# Nanobody recognition of an HTH arsR-type protein

The target is an HTH arsR-type domain-containing protein from Pseudomonadota.

Target sequence: MSDPLSSGDRSAACDELFKALSDGTRRALLEHLVREGEQSVHALTAVSDVSQPMVSRHLGKLKRARLVTARRAGRETFYAARVKGLAPVVQWMAIYGALWSQRFTALEELGEPA

Starting nanobody, numbered sequentially rather than by an antibody scheme: QVQLQESGGGLVQPGGSLRLSCAASGLLSNIKIMSWYRQAPGKERELVATTRVMFGTTQYADSVKGRFTISRDNAKNTVSLQMNSLKPEDTAVYYCNLNQVKNYRSVDYWGQGTQVTVSS

Computed backbone of the complex, before any changes:
């Protein structure tokens, strides 16, 4: 197994997710959807003080990263967080945790950690 | 539908510190803003500190900048106001305010207030 942080397939999946999550407004909108459930674009605009075009643009970016789903109902579009969408990042963090624990254990066996 | 309860007020000497807390209960979805206001005797109620819930951004009245810090615990729906370097001019009843969006409209809720007295 090569360096798990450099794996092509896992790196590409994580790249898209990290890019989508690199913006503070997008993270806040996603967190709000996780906490509050499905919301219309109008409701998100009202609670955020961000213009509706900007809210729509951010939601579009989250949708392309498969972090949210959209459904149309009448003249409104509703968004909901897609819980499974974070799995590549969660898996990446679990790998880091395991690797980090091994390094600290190895240091303890050779001497006191610094 | 939303109930706010302040705590942490009291008597303190100049230069002292107090931490106010505001617990929110009831139907707490779509909270937009949480704020602290104060009203001294004979004066109008004034904004002290505010935080926007979604982004966590904060704003302070000029008279308290650098001395007061607003913070929020989203899990407990609690907002706090750490007040340091207190002055007699800070003596007031402090009120918690919560702005909620319902059906695309803003609704304000107010607590009962907690007295802060700064004197020797």
């Amino acid at each position: 197994m090569s360096d798990p942080l450099s794996s092509g397939d896992r790196s590409a999946a994580c790249d898209e997710l990290f890019k989508a999550l690199s913006d503070g407004t997008r993270r806040a909108l996603l967190e709000h959807l996780v906490r509050e459930g499905e919301q219309s674009v109008h409701a998100l605009t009202a609670v955020s003080d961000v213009s509706q075009p900007m809210v729509s643009r951010h939601l579009g970016k989250l949708k392309r990263a498969r972090l949210v789903t959209a459904r149309r109902a009448g003249r409104e579009t509703f968004y909901a967080a897609r819980v499974k969408g974070l799995a590549p990042v969660v898996q990446w963090m679990a790998i880091y945790g395991a690797l980090w624990s091994q390094r600290f254990t190895a240091l303890e066996e050779l001497g006191e950690p610094a | 539908q939303v109930q706010l309860q302040e705590s942490g007020g009291g008597l303190v000497q100049p230069g002292g510190s107090l931490r106010l807390s505001c617990a929110a209960s009831g139907l707490l979805s779509n909270i937009k803003i949480m704020s602290w206001y104060r009203q001294a005797p004979g004066k109008e109620r004034e904004l002290v500190a505010t935080t926007r819930v979604m982004f966590g951004t904060t704003q302070y009245a000029d008279s308290v900048k650098g001395r007061f810090t607003i913070s929020r615990d989203n899990a407990k729906n609690t907002v706090s106001l750490q007040m340091n370097s207190l002055k007699p001019e800070d003596t007031a009843v402090y009120y918690c305010n919560l702005n909620q969006v319902k059906n695309y409209r803003s609704v304000d809720y107010w607590g009962q207030g907690t007295q802060v007295t700064v004197s020797s």

All structures and binding effects described here are computed predictions, not laboratory measurements.

## Asparagine 30 to aspartate, phenylalanine 55 to glycine, tyrosine 104 to serine

In the starting nanobody, the initial reference, Asn30 (CDR1) hydrogen-bonds to target His32 and, through backbone, Glu36. Phe55 (CDR2) rests against target Thr25, Ala28, Ser48 and Val50. Tyr104 (CDR3) hydrogen-bonds to target Ser40 and Glu76 and leans on His42 and Ala43.

Following these mutations, the predicted complex is far less stable, with no reliable pose. Losing both rings and placing a negative charge near target Glu36 may all contribute.

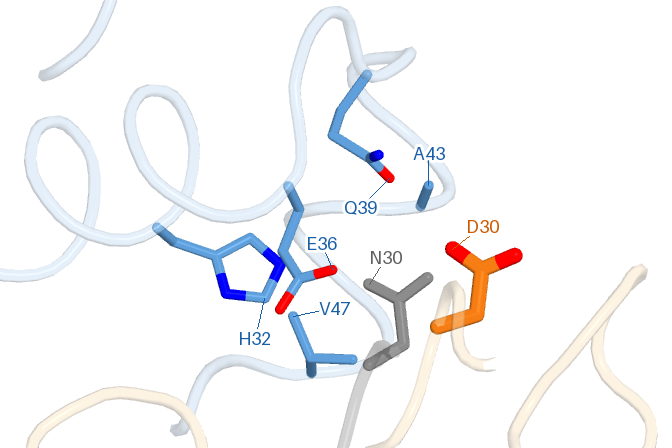
Asparagine 30 to aspartate near target His32, Glu36 and Gln39, with the old side chain gray, the new orange and target residues blue. Here and below, any dashes link polar atoms that lie close in one sampled model; some don't hold up in repeat predictions, and the text doesn't count them.

## Methionine 54 to lysine, phenylalanine 55 to aspartate, tyrosine 104 to phenylalanine

Met54, beside Phe55, lies against target Ala28, Leu29, His32 and Ser48, while Tyr104 offers its hydroxyl for hydrogen bonding.

This variant behaves as a severely compromised binder in the model, and its placement is uncertain. Burying charges against a largely nonpolar patch is probably costly, and the lost hydroxyl may add to the penalty.

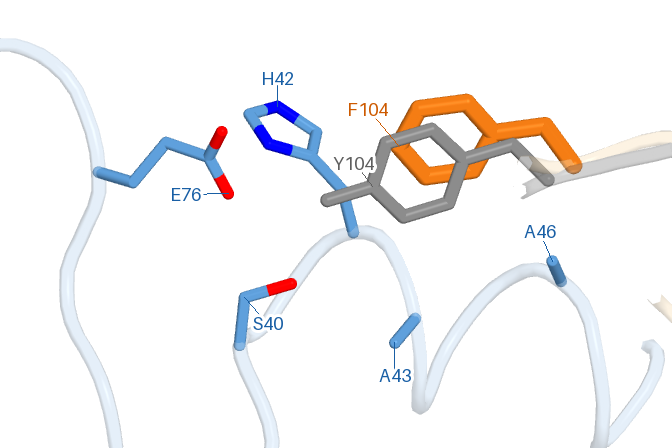
Tyrosine 104 to phenylalanine, overlaid on the reference pose near target Ser40, His42 and Glu76.

## Isoleucine 31 to valine, methionine 54 to phenylalanine

Ile31 in CDR1 only grazes target Val47, whereas Met54 sits against the helix bearing target Ala28, Leu29 and His32.

With both mutations in place, predicted binding rises, and this design becomes the reference. Val31 remains marginal. Phe54 keeps methionine's partners and adds target Val47, though Phe55 loses target Ser48. A rigid ring plausibly fills this site better, but neither mutation is tested alone.

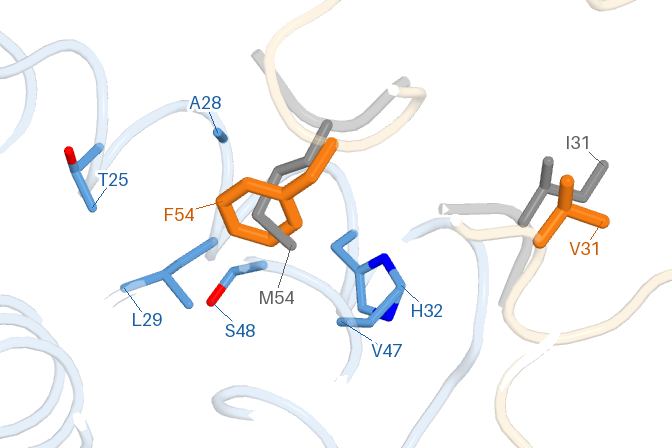
Methionine 54 to phenylalanine and isoleucine 31 to valine, with target Ala28, Leu29, His32 and Val47.

## Lysine 32 to phenylalanine, arginine 52 to histidine, tyrosine 104 to lysine

Lys32 (CDR1) and Arg52 (CDR2) both form salt bridges with target Asp49. Lys32 also lies along target Val47 and hydrogen-bonds to the Ala46 backbone. Tyr104 bonds to target Ser40 and Glu76.

Following these mutations, the modelled complex is much less stable and cannot be positioned with confidence. A likely cause is that target Asp49 loses its positive partners.

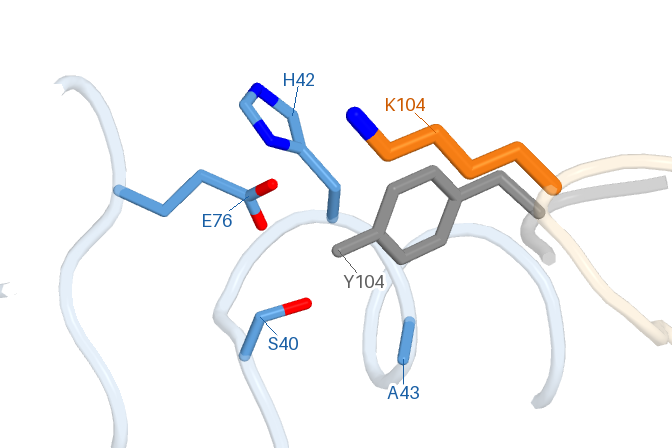
Tyrosine 104 to lysine, overlaid on the reference pose near target Ser40, His42 and Glu76.

## Isoleucine 33 to serine, methionine 34 to glutamate, phenylalanine 54 to leucine

Ile33 and Met34 in CDR1 make no lasting target contact, while Phe54 covers the patch around target Leu29 and Val47.

The variant is predicted to be a badly compromised binder, without a dependable pose. Leucine offers less surface than phenylalanine, and the polar replacements may disturb the nanobody's own packing.

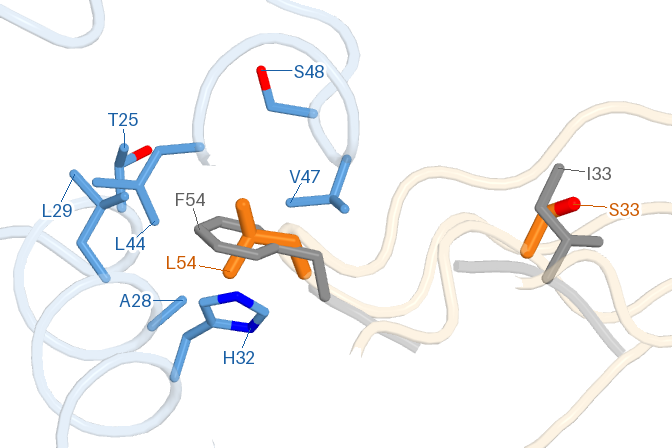
Phenylalanine 54 to leucine and isoleucine 33 to serine, with target Ala28, Leu29, His32 and Val47.

## Arginine 52 to tyrosine, phenylalanine 55 to tryptophan

Arg52 pairs with target Asp49, and Phe55 contacts target Thr25, Ala28 and Val50.

With these mutations in place, computed binding falls steeply, and no convincing arrangement emerges. Tyrosine cannot supply arginine's charge, and tryptophan may be too bulky for its site.

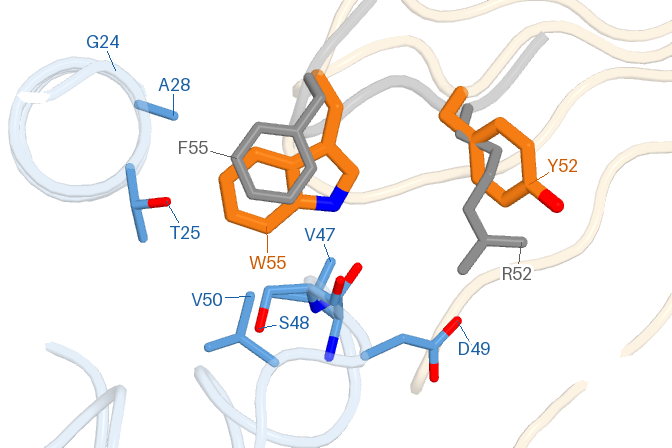
Phenylalanine 55 to tryptophan and arginine 52 to tyrosine, overlaid on the reference pose near target Thr25, Asp49 and Val50.

## Phenylalanine 54 to leucine, valine 101 to leucine

Phe54 and the CDR3 residue Val101 both touch target Val47, and Val101 also meets target Ala46.

Following the two mutations, the predicted complex is far less stable and its geometry unresolved. Both positions stay hydrophobic, so shape probably matters. Leu54 has now appeared twice in poor designs, though never alone.

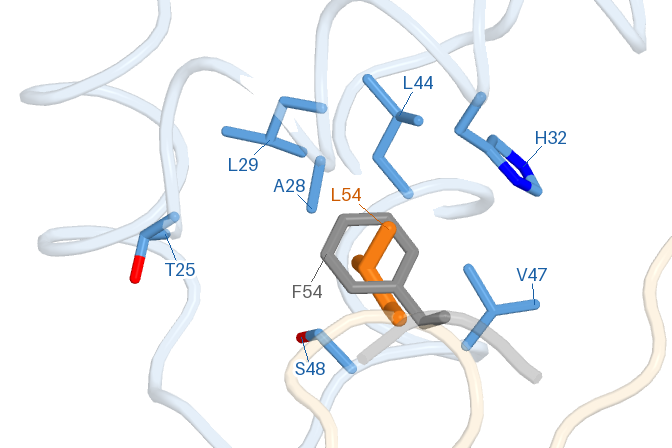
Phenylalanine 54 to leucine, with target Ala28, Leu29, His32 and Val47.

## Leucine 28 to tyrosine, lysine 32 to arginine

Leu28 in CDR1 brushes target Glu36, and Lys32 engages target Ala46, Val47 and Asp49.

This variant behaves as a heavily compromised binder in the prediction. Tyr28 finds no lasting partner. Arg32 keeps the salt bridge and lies against target Val47 and Asp49, but the Ala46 backbone bond disappears, as does Phe54's contact with Val47. Charge alone may not replace lysine's fit, although Tyr28 could share responsibility.

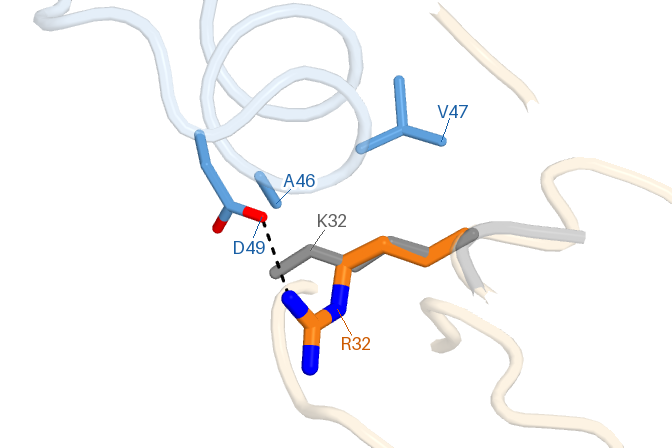
Lysine 32 to arginine, with target Ala46, Val47 and Asp49.

## Lysine 32 to leucine, phenylalanine 54 to aspartate, phenylalanine 55 to leucine

Lys32 pairs with target Asp49, while Phe54 and Phe55 cover the surface around target Ala28.

With all three mutations in place, predicted binding drops sharply, leaving no credible pose. The design probably suffers from removing a charge where the target has a partner for it and adding one against nonpolar surface.

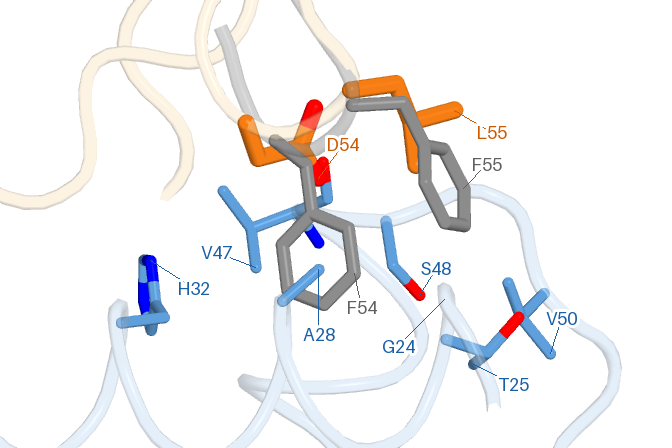
Phenylalanine 54 to aspartate and phenylalanine 55 to leucine, overlaid on the reference pose near target Ala28, Val47 and Val50.

## Serine 29 to alanine, valine 31 to alanine, arginine 52 to methionine

The CDR1 residues Ser29 and Val31 only skim target Glu36 and Val47, respectively, whereas Arg52 bridges to target Asp49.

Following these mutations, the computed complex is much less stable, with no trustworthy placement. The lost charge is the leading suspect, since the other positions contribute little direct contact.

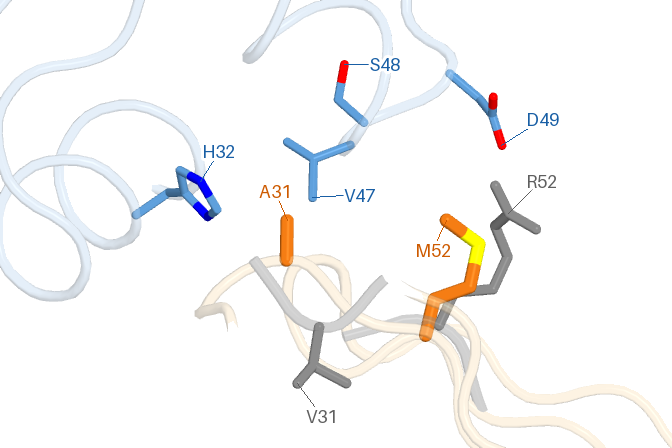
Arginine 52 to methionine and valine 31 to alanine, overlaid on the reference pose near target Val47 and Asp49.

## Phenylalanine 55 to histidine, tyrosine 104 to lysine

Phe55 sits against target Thr25, Ala28 and Val50, and Tyr104 spans target Ser40, His42, Ala43 and Glu76.

The variant is modelled as a greatly compromised binder. His55 hydrogen-bonds to the target's Ser48 backbone, Lys104 forms a salt bridge with target Glu76, and Lys32 gains contact with target Ala46. These additions apparently cannot repay the packing lost at both aromatic positions.

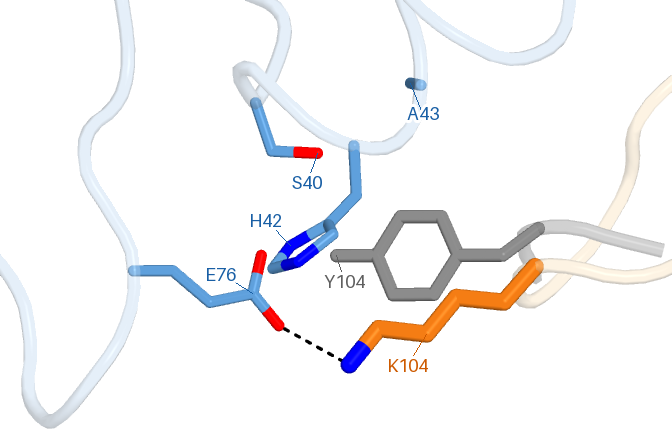
Tyrosine 104 to lysine, with target Ser40, His42, Ala43 and Glu76.

## Isoleucine 33 to tyrosine, valine 53 to phenylalanine, asparagine 103 to glycine

Ile33 and Asn103 (CDR3) have no persistent target contact, and Val53 (CDR2) just reaches target Arg35.

With these mutations in place, predicted binding rises, and all three pass into the new reference. Neither Tyr33 nor Phe53 engages the target steadily. Gly103 makes a backbone hydrogen bond to target His42, while Tyr104 gives up target Ser40 and Ala43. Glycine's flexibility may let the loop settle differently, but the contacts do not establish which mutation helps.

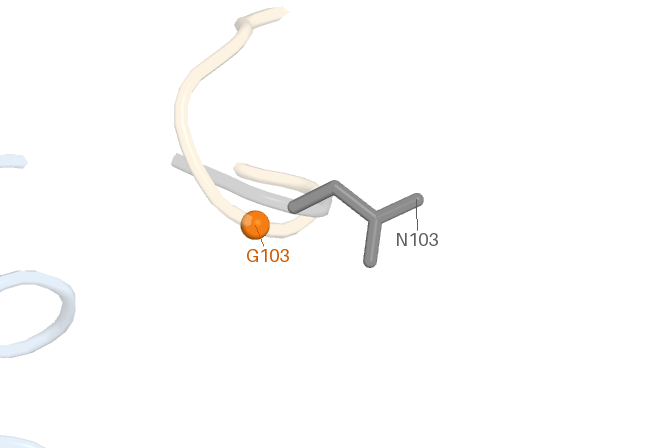
Asparagine 103 to glycine, with no target residue near enough to be drawn.

## Asparagine 30 to arginine, glycine 103 to phenylalanine, tyrosine 104 to phenylalanine

Asn30 now hydrogen-bonds to target Gln39 as well as His32 and Glu36. Gly103 bonds to target His42, and Tyr104 to target Glu76.

Following these mutations, the modelled complex is far less stable and lacks a well-defined pose. Arginine may overcrowd asparagine's site, Phe103 may restrict the loop, and Phe104 has no hydroxyl to offer target Glu76.

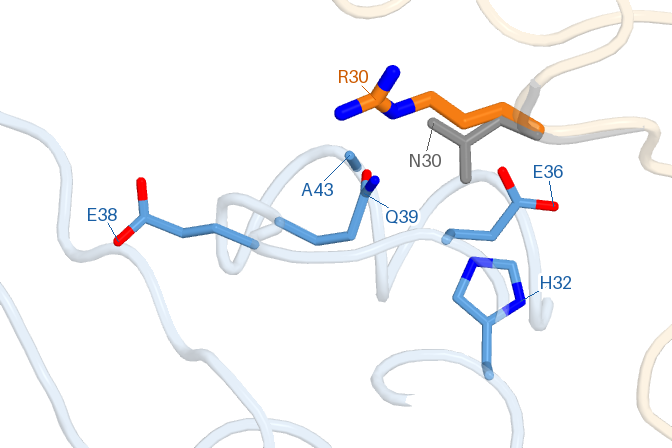
Asparagine 30 to arginine, overlaid on the reference pose near target His32, Glu36 and Gln39.

## Serine 29 to isoleucine, phenylalanine 54 to serine, phenylalanine 55 to leucine

Ser29 lightly touches target Glu36, while Phe54 and Phe55 lie across the helix carrying target Ala28.

This variant is expected to be a severely compromised binder, and its position is indeterminate. Shrinking both aromatic side chains probably leaves the nonpolar patch poorly covered.

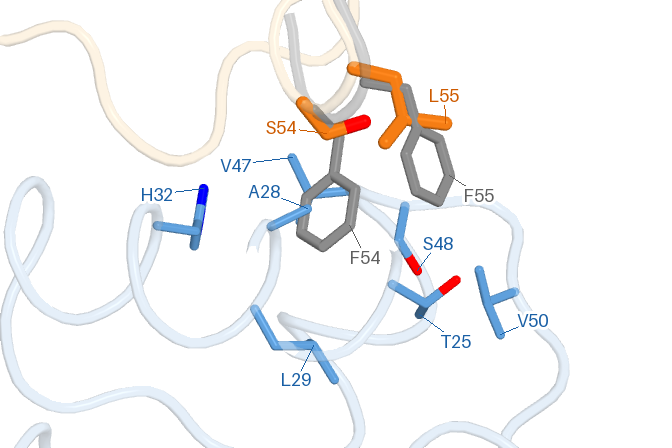
Phenylalanine 54 to serine and phenylalanine 55 to leucine, overlaid on the reference pose near target Ala28, Leu29 and Val50.

## Serine 29 to arginine, phenylalanine 54 to isoleucine, tyrosine 104 to threonine

Ser29 borders target Glu36, Phe54 occupies the site by target Leu29, and Tyr104 contacts target His42 and Glu76.

With these mutations in place, computed binding falls greatly. Arg29 gains a salt bridge to target Glu36 and Ile54 keeps phenylalanine's partners, but Thr104 disengages. Elsewhere, Asn30 loses target Gln39, Phe55 trades target Ala28 for Ser48, and Arg52 nestles against target Asp49. The new ion pair seemingly cannot offset the missing rings; touching the same residues need not mean fitting equally well.

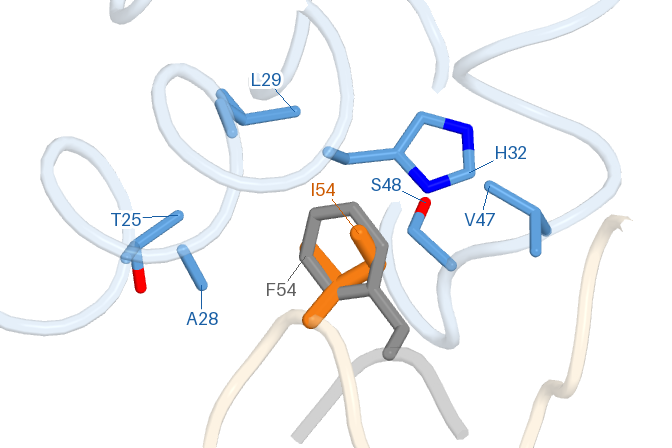
Phenylalanine 54 to isoleucine, with target Ala28, Leu29, His32 and Val47.

## Leucine 28 to arginine, tyrosine 104 to glycine

Leu28 grazes target Glu36, and Tyr104 leans on target His42 while bonding to Glu76.

Following these mutations, the predicted complex is less stable, and the reference is retained. Arg28 has no steady partner, and Gly104 only brushes target His42 and Ala46. Losing tyrosine's contacts is the likely cost. The decline is milder than in other designs altering position 104, suggesting that their accompanying mutations matter considerably.

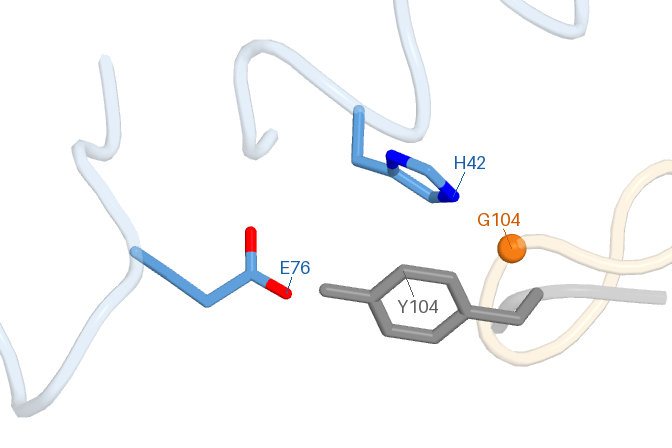
Tyrosine 104 to glycine, with target His42 and Glu76.

## The best design

The best design carries Val31, Tyr33, Phe53, Phe54 and Gly103. It is predicted to bind far better than the starting nanobody, with moderate confidence in its interface.

Its sequence is: QVQLQESGGGLVQPGGSLRLSCAASGLLSNVKYMSWYRQAPGKERELVATTRFFFGTTQYADSVKGRFTISRDNAKNTVSLQMNSLKPEDTAVYYCNLNQVKGYRSVDYWGQGTQVTVSS

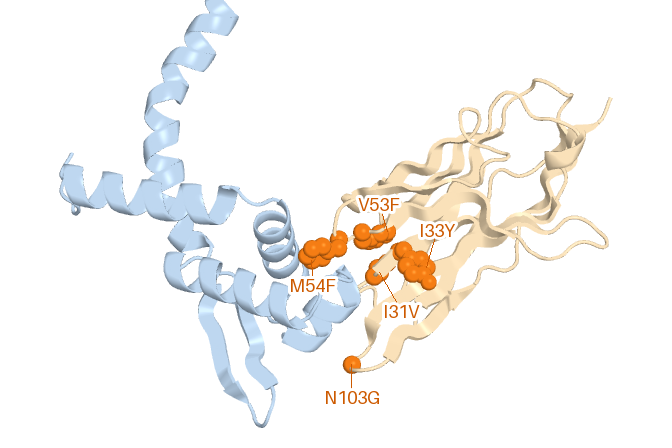
The whole final complex, with the target pale blue, the binder pale orange and side chains differing from the start as orange spheres.

## What this target wants from a binder

The predictions favor phenylalanines at binder positions 54 and 55, covering target Thr25, Ala28, Leu29, His32, Val47, Ser48 and Val50. Beside them, they favor positive Lys32 and Arg52 at target Asp49, with lysine also reaching the Ala46 backbone.

Around this core, the preferred binder residues are a compact, neutral Asn30 bonding to target His32, Glu36 and Gln39, a small hydrophobic Val101 against target Ala46 and Val47, and a flexible Gly103 with an aromatic, hydrogen-bonding Tyr104 at target His42 and Glu76.

The predictions argue against charged or smaller residues at 54 and 55, neutralizing 32 or 52, and giving up aromatic packing for new polar bonds. Because every design combines mutations, these preferences are inferences rather than isolated effects.